PemK, here from Burkholderiaceae, is a growth inhibitor belonging to a family of bacterial toxin–antitoxin ribonucleases. Its sequence is: MDDGIPEAGEVWWVQLAPTMGAEQSGKRPFLVISPKAVNGVIHRVIGVTISRTNHEWQTEIPLSTLPEPCVAQADQIRSVDIEARNAEFRGHKVTEAELESVREAVRPLIGL

The site is a largely hydrophobic surface assembled from a helix bearing V38, V41 and I42, the adjoining I33–P35 loop, strands carrying I46 and I77–S79, and the C-terminal helix with L109 and I110. The charged residues R44, D75, R78, R103 and R107 lie among and around these.

The starting binder has 64 residues and presents two helices to this surface: MREEARENIKEIFEDLNEGKDKLRKKLDGSSSSDSDDNSDGSSSSTILEEIEAAEEFQEELKKM

A model of the two together, with the target as the first chain:
């Protein structure tokens, strides 16, 4: 029951054009960390990319609710225009603890 | 620390500030005639809640 505005904790599939523009593979999963109220206002979402490669870095947060083993990459935080990136929600959300862990991992990067 | 991450973070804060500025302009222009939103129930209190959400999110990111 979505009104099309992403909520914090949701995983949306987006095309990240600079990295994916020349490839045929399509969309990458992107974890939204900004609240719905913010997302609806700025017409962008703030979040981090998700990767299947886990280097066990402190900036990588293992996620448990997705179909394949993966990590959120806190050092890959960015603001994304979900309409321009053809964003698609497939019903996946991370746990509340995982969302908080990602937000915690992002904070030191902002302060530096 | 990656320079790309710093650029992305700067852009994020600019987007958040821009969104807040747009909401403040809506509040300013709308509320000068006192709750003038005739487009089905939007009100000054909703706009204020959205501004507060943006500020709260910025503070959580900075942990200030």
């Amino acid at each position: 029951m979505d009104d099309g505005i992403p909520e914090a904790g949701e995983v949306w599939w987006v095309q990240l054009a600079p990295t994916m523009g020349a490839e045929q593979s399509g969309k990458r999963p992107f974890l939204v960390i900004s609240p719905k109220a913010v997302n609806g206002v700025i017409h962008r979402v703030i979040g981090v990319t998700i990767s299947r490669t886990n280097h066990e870095w402190q900036t990588e947060i293992p996620l448990s609710t997705l179909p394949e083993p993966c990590v959120a990459q806190a050092d890959q935080i960015r603001s994304v225009d979900i309409e321009a990136r053809n964003a698609e929600f497939r019903g996946h959300k991370v746990t509340e603890a995982e969302l908080e862990s990602v937000r915690e991992a992002v904070r030191p990067l902002i302060g530096l | 620390m990656r320079e790309e991450a710093r650029e992305n973070i700067k852009e994020i804060f600019e987007d958040l500030n821009e969104g807040k500025d747009k909401l403040r302009k809506k509040l300013d222009g709308s509320s000068s005639s006192d709750s003038d939103d005739n487009s089905d129930g939007s009100s000054s209190s909703t706009i204020l809640e959205e501004i507060e959400a943006a500020e709260e999110f910025q503070e959580e990111l900075k942990k200030m």

All structures and outcomes here are model-based predictions, and none has been tested experimentally. Each design mutates the incumbent, meaning the best binder so far, and is compared with it.

R2P makes no appreciable difference to the prediction. The binder's R2 forms a salt bridge with target D75, whereas proline has no steady contact. That ion pair, at the very start of the first helix, seems dispensable, but the starting sequence remains the incumbent.

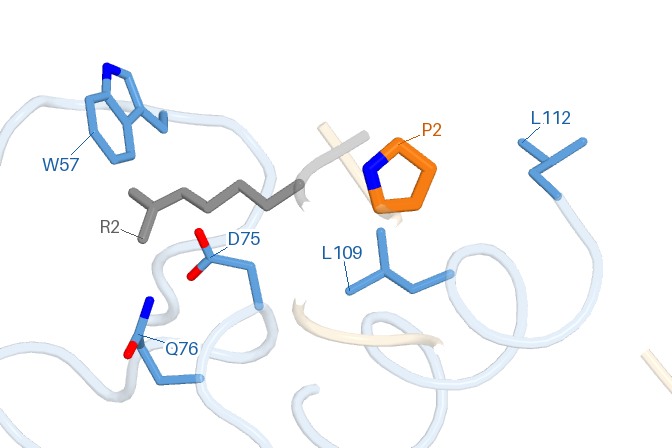
R2P near target D75, L109 and L112, with the old side chain in gray, the new one in orange and target residues in blue. Only one of the repeated predictions is pictured each time, with dashes for its possible hydrogen bonds; some don't hold up in repeat predictions, and the text doesn't count them.

E50L/L61V is computed to be unfavorable and is dropped. In the incumbent, E50 lies against target V41 and L61 against target I110. The variant cannot be placed reliably on PemK, so contacts do not reveal which mutation is responsible.

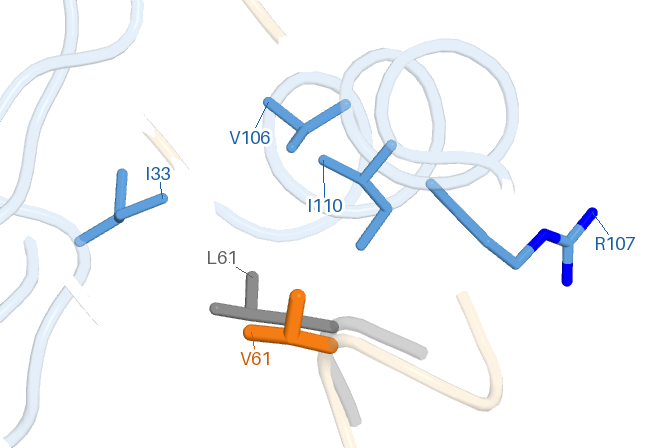
L61V with target I33, V106, R107 and I110.

E60Q comes out level with the incumbent and is not kept. The backbone hydrogen bond from E60 to target R107 dwindles to a glancing contact, and the binder's M1 leaves target L109. Neither these contacts nor the negative charge appears essential.

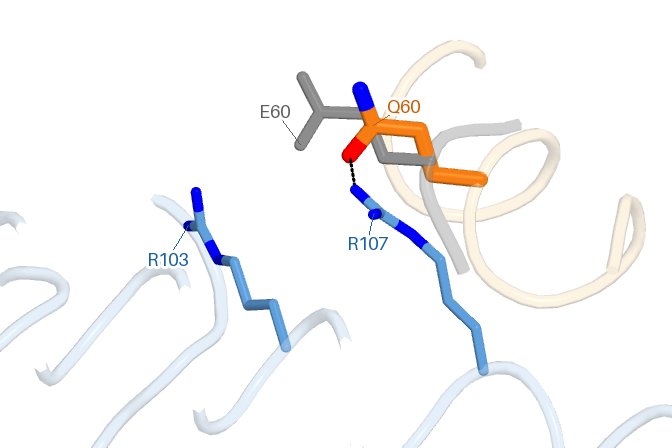
E60Q beside target R103 and R107.

L16G is expected to hurt, and the leucine stays. L16 rests on target I46, and with glycine there is no dependable binding mode. Removing the side chain sacrifices nonpolar surface and also makes the helix more flexible, and either could account for the loss.

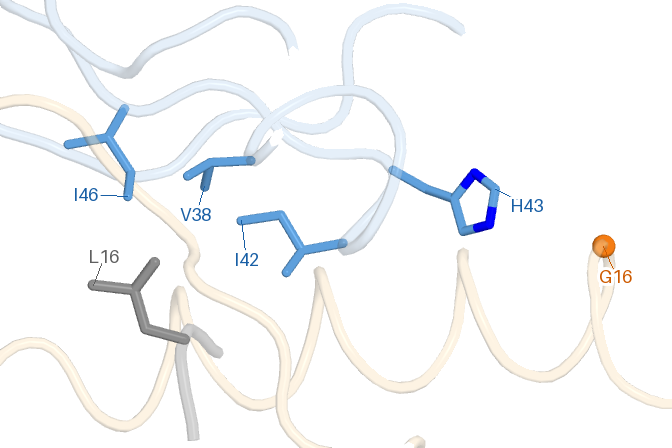
L16G, superimposed on the earlier design's pose, with target V38, I42 and I46.

A54L is favored by the calculation and becomes the incumbent. Alanine only grazes target V38, but leucine reaches both V38 and V41, and the binder's F57, a helical turn away, now meets V38 as well. The likely explanation is that the larger side chain fills spare room against a hydrophobic patch.

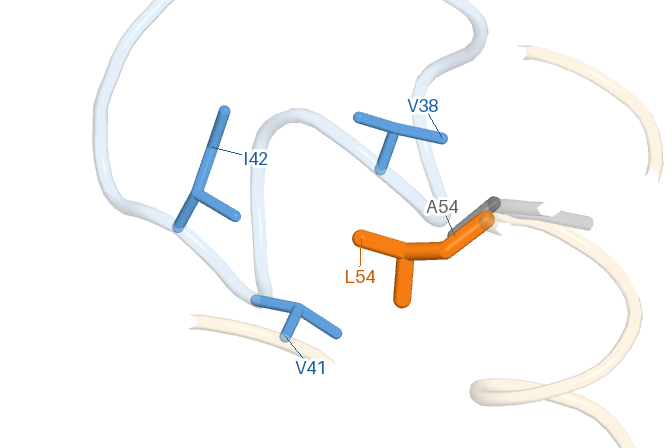
A54L facing target V38, V41 and I42.

F13Y/D15N/F57A/L61F comes out far behind in the prediction and is discarded. Previously F13 and L61 both met target I110, D15 bonded to target R44 and S79, and F57 spread across target I33, S34, P35, V38 and I46. The variant has no well-defined position on the target. Losing the F57 ring is the obvious suspect, though the mutations cannot be separated.

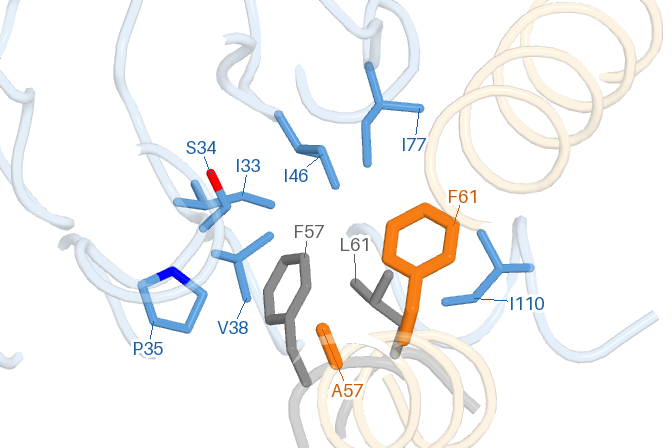
F57A and L61F among target I33, P35, V38, I46 and I110.

F13L/D15E is computed to be neutral, leaving the incumbent in place. Glutamate preserves the salt bridge to target R44 and the hydrogen bond to target S79, and its longer chain also lies along R44. L13 loses the phenylalanine's contact with target I110, while the binder's L16 comes off target I46 and its E60 loses a salt bridge to target R103. Evidently the interface can absorb some loosening here.

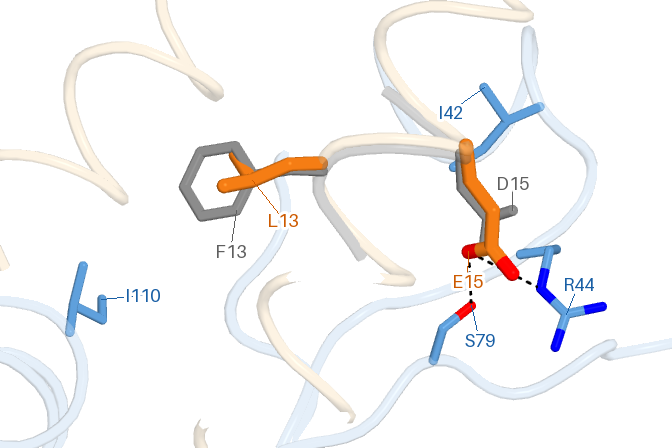
D15E and F13L with target I42, R44, S79 and I110.

F13L/D15E/F57Y/L61V is expected neither to help nor to hurt, and is set aside. Positions 13 and 15 behave as before, with the same losses at L16 and E60. Y57 keeps target S34, P35 and V38 but gives up I33 and I46, V61 only brushes target I110, and the binder's I12 leaves target I77. The thinner contacts do not explain the unchanged result, but tyrosine at 57 and valine at 61 are tolerable in this background.

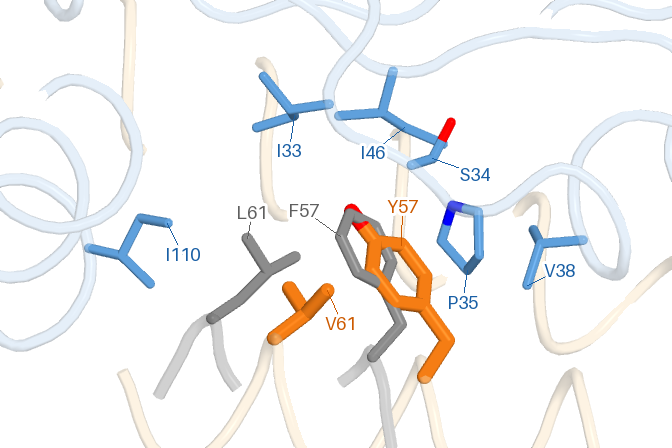
F57Y and L61V with target I33, S34, P35, V38, I46 and I110.

D15I/K63G comes out ahead in the prediction, and both mutations carry forward. I15 trades the aspartate's polar bonds to target R44 and S79 for packing against target I42 and R44, whose aliphatic stem can serve as a nonpolar partner. G63 largely withdraws from target R107, where the lysine had placed one positive side chain against another. Elsewhere, the binder's E4 gains a salt bridge to target R78 and its L54 slips off target V41. Better packing and reduced repulsion are both plausible, so neither mutation can take sole credit.

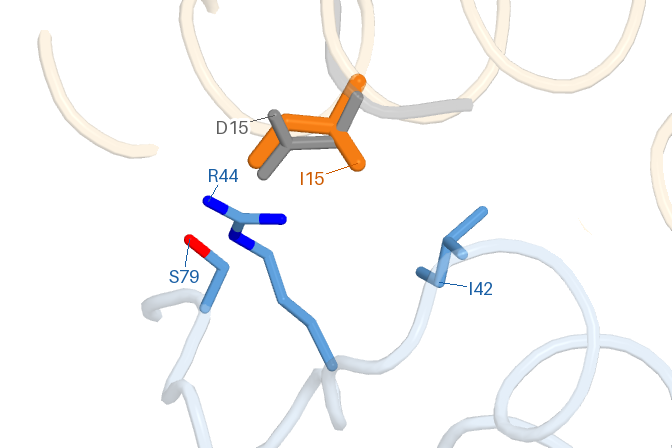
D15I beside target I42, R44 and S79.

S42E leaves the prediction essentially unchanged and is not adopted. This position in the binder's connecting loop has no steady contact with PemK before or after. The bridge between binder E4 and target R78 disappears without evident cost, suggesting it contributes little.

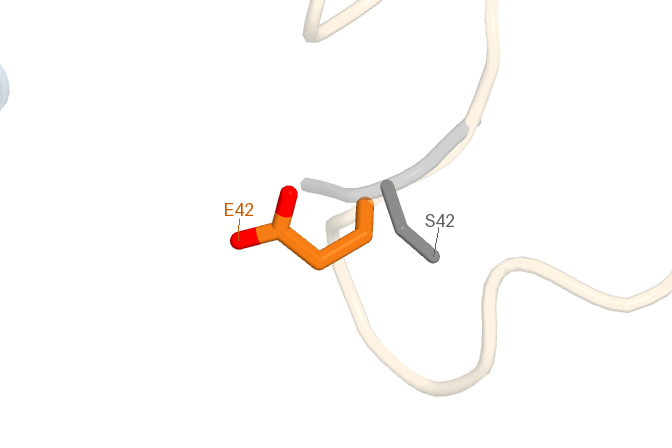
S42E, with no target residue close enough to draw.

E3R/A5L/S35A/E60I is computed to be favorable, giving a new incumbent. Positions 3 and 35 stay clear of the target. L5 packs against target D75 and L109, where alanine merely skimmed D75. I60 keeps the packing on target R103 and the backbone hydrogen bond to target R107, shedding both a salt bridge to R103 and a like-charge approach to target E100. Meanwhile the binder's I9 loses target I77 and L109, and the E4 bridge is again absent. The added nonpolar coverage at position 5 is an attractive explanation, but it is not isolated.

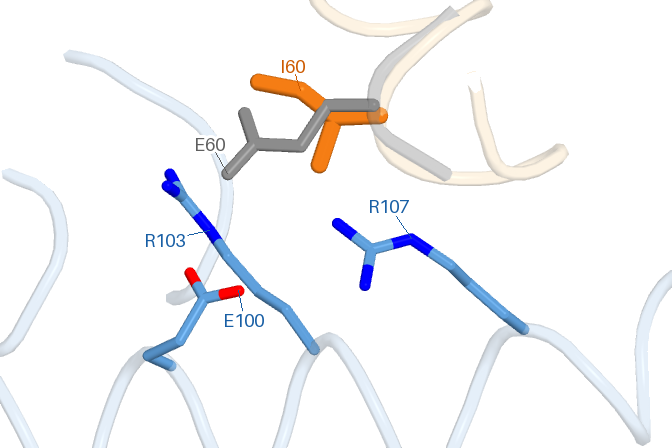
E60I with target E100, R103 and R107.

I12R/I15R/L54I/I60M is strongly disfavored by the calculation and goes no further. In the incumbent, I12 sits against target I46, I77 and R78, I15 against I42 and R44, L54 against V38, and I60 against R103. No convincing complex forms with the variant. The arginines would bring positive charge into nonpolar contacts next to target R44 and R78, a probable liability, although the other mutations may contribute.

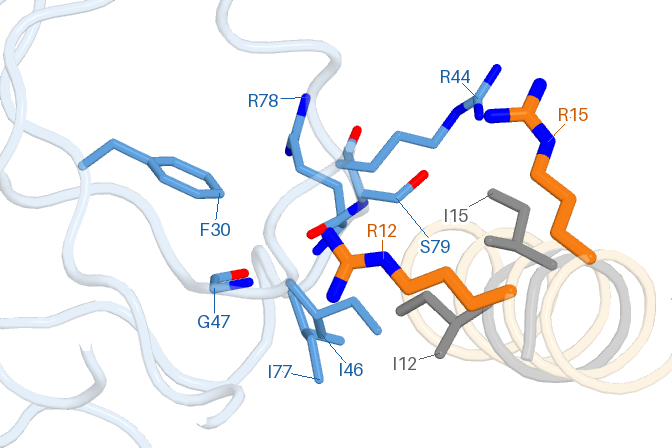
I12R and I15R, superimposed on the earlier design's pose, with target R44, I46, I77, R78 and S79.

I60D ties with the incumbent in the prediction, so isoleucine is retained. Aspartate replaces packing on target R103 with salt bridges to R103 and R107 and keeps the backbone hydrogen bond, while the binder's L54 regains target V41. These arginines apparently accept an acidic or a nonpolar neighbor about equally well.

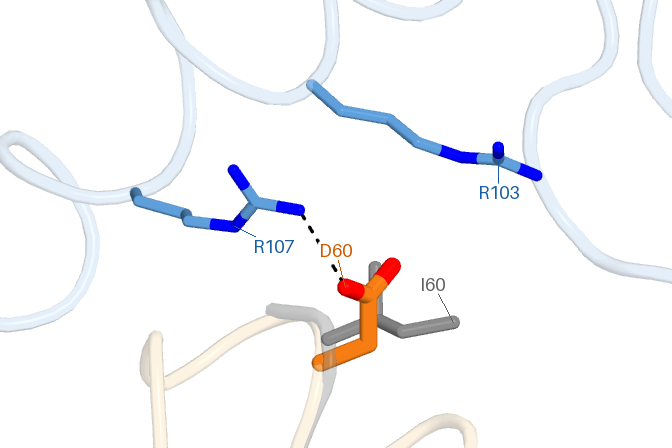
I60D next to target R103 and R107.

E52K has no discernible computed effect and is left behind. Neither side chain engages PemK steadily, which probably explains why even a charge reversal goes unnoticed at this second-helix position.

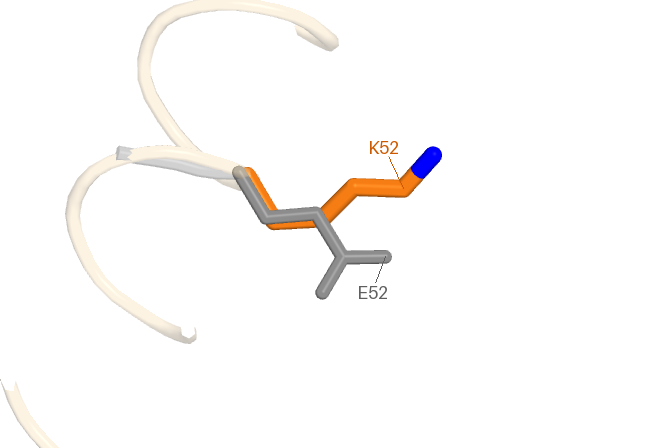
E52K, with no target residue near enough to be shown.

I15V is neither favored nor disfavored by the calculation, and the incumbent stands. Valine meets target I42 and R44 just as isoleucine does, so the extra carbon seems unnecessary.

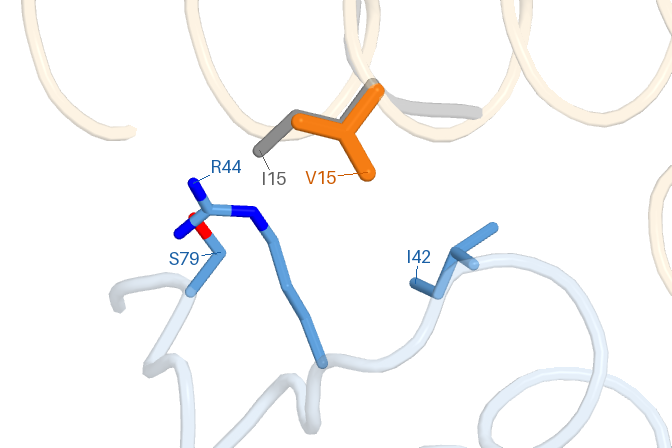
I15V with target I42, R44 and S79.

I9M/I12V comes out behind in the prediction and is rejected. M9 extends to target I77 and L109 in addition to I110, while V12 keeps target I46 and R78 but loses I77. Broader contact thus need not mean a better design. The shorter side chain at 12 may leave a gap, or the flexible methionine may fit less snugly.

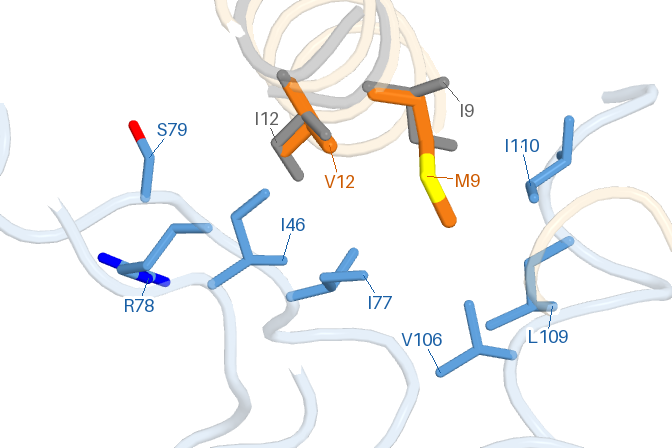
I12V and I9M with target I46, I77, R78, L109 and I110.

M1K/L61D is expected to hurt severely and is abandoned. M1 only skims target D75, and L61 sits loosely among target I33, I77, V106, R107 and I110. The variant finds no reliable placement. Although the lysine is not cleared, the likelier problem is the cost of stripping water from a carboxylate in such nonpolar surroundings.

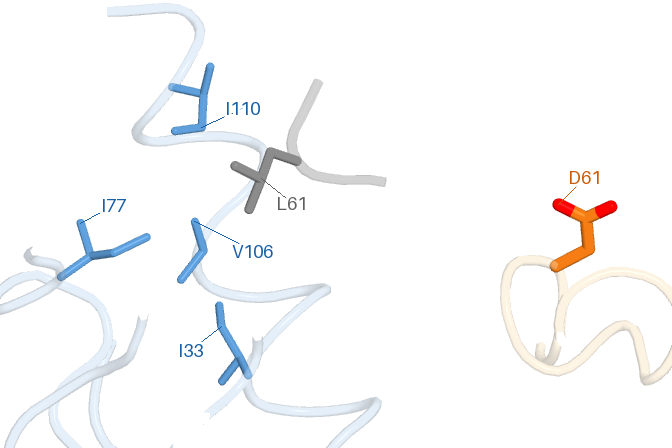
L61D, superimposed on the earlier design's pose, with target I33, I77, V106 and I110.

I9Q/I15V/L54A/I60V is computed to be highly unfavorable, and the incumbent holds. The original residues pack on target I110, I42 and R44, V38, and R103, respectively, but the variant's position on PemK is too uncertain to assign contacts. I15V was neutral alone. Suspicion falls more on L54A, which undoes an earlier gain, and on the polar glutamine facing target I110.

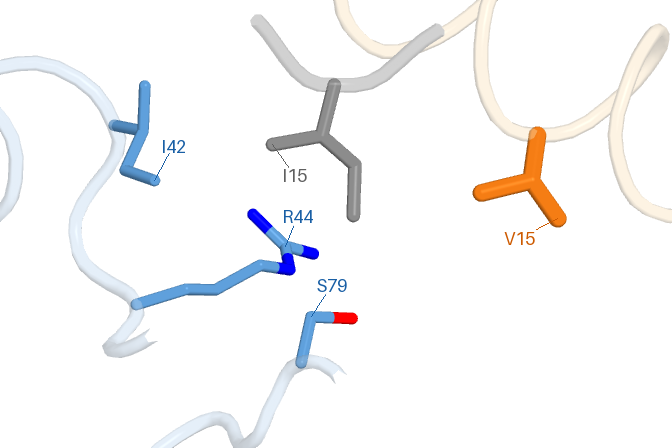
I15V, superimposed on the earlier design's pose, with target I42, R44 and S79.

M1S is expected to help and is carried forward. Methionine's faint contact with target D75 vanishes, and serine makes no steady contact of its own, while the binder's L61 settles against target I110. The benefit may be indirect, since the local contacts do not explain it.

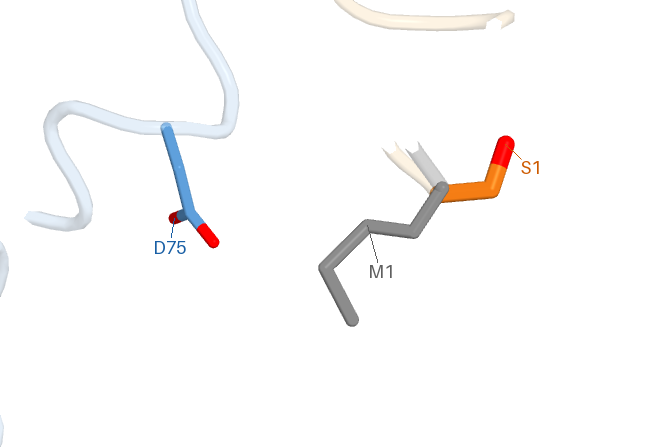
M1S near target D75.

The best design overall carries M1S/E3R/A5L/D15I/S35A/A54L/E60I/K63G and comes out far ahead of the start, with a confidently predicted interface. Its sequence is: SRRELRENIKEIFEILNEGKDKLRKKLDGSSSSDADDNSDGSSSSTILEEIEALEEFQEILKGM

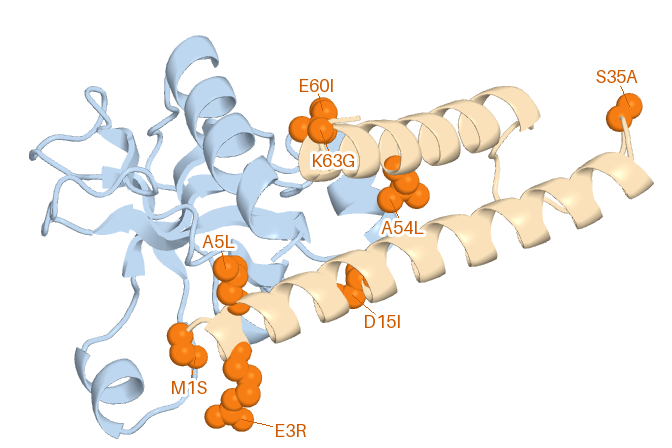
The final complex, with the target in pale blue, the binder in pale orange and side chains that differ from the start as orange spheres.

For PemK, the predictions favor a continuous nonpolar face across both helices. On the first, the binder places L5 against target D75 and L109, I9 and F13 against target I110, and I12 and L16 against target I46, with isoleucine or valine at 15 covering target I42 and R44. Its N8 supplies a hydrogen bond to the backbone of target I77, though that position was never varied. On the second helix, the predictions favor leucine over alanine at 54 for target V38, and are consistent with an aromatic ring at 57 over the target's I33–P35 loop and an aliphatic residue at 61 near target I110. Binder L23 and E50 complete the face at target V41.

There is more freedom at binder position 60, which accepts acidic, amide or nonpolar side chains, and at 42 and 52, which lie off the interface. Peripheral salt bridges bring little predicted benefit. The calculations argue against glycine at 16 and, less directly because those mutations came in groups, against arginine at 12 or 15, aspartate at 61, glutamine at 9, and trimming 12, 54 or 57 to smaller side chains.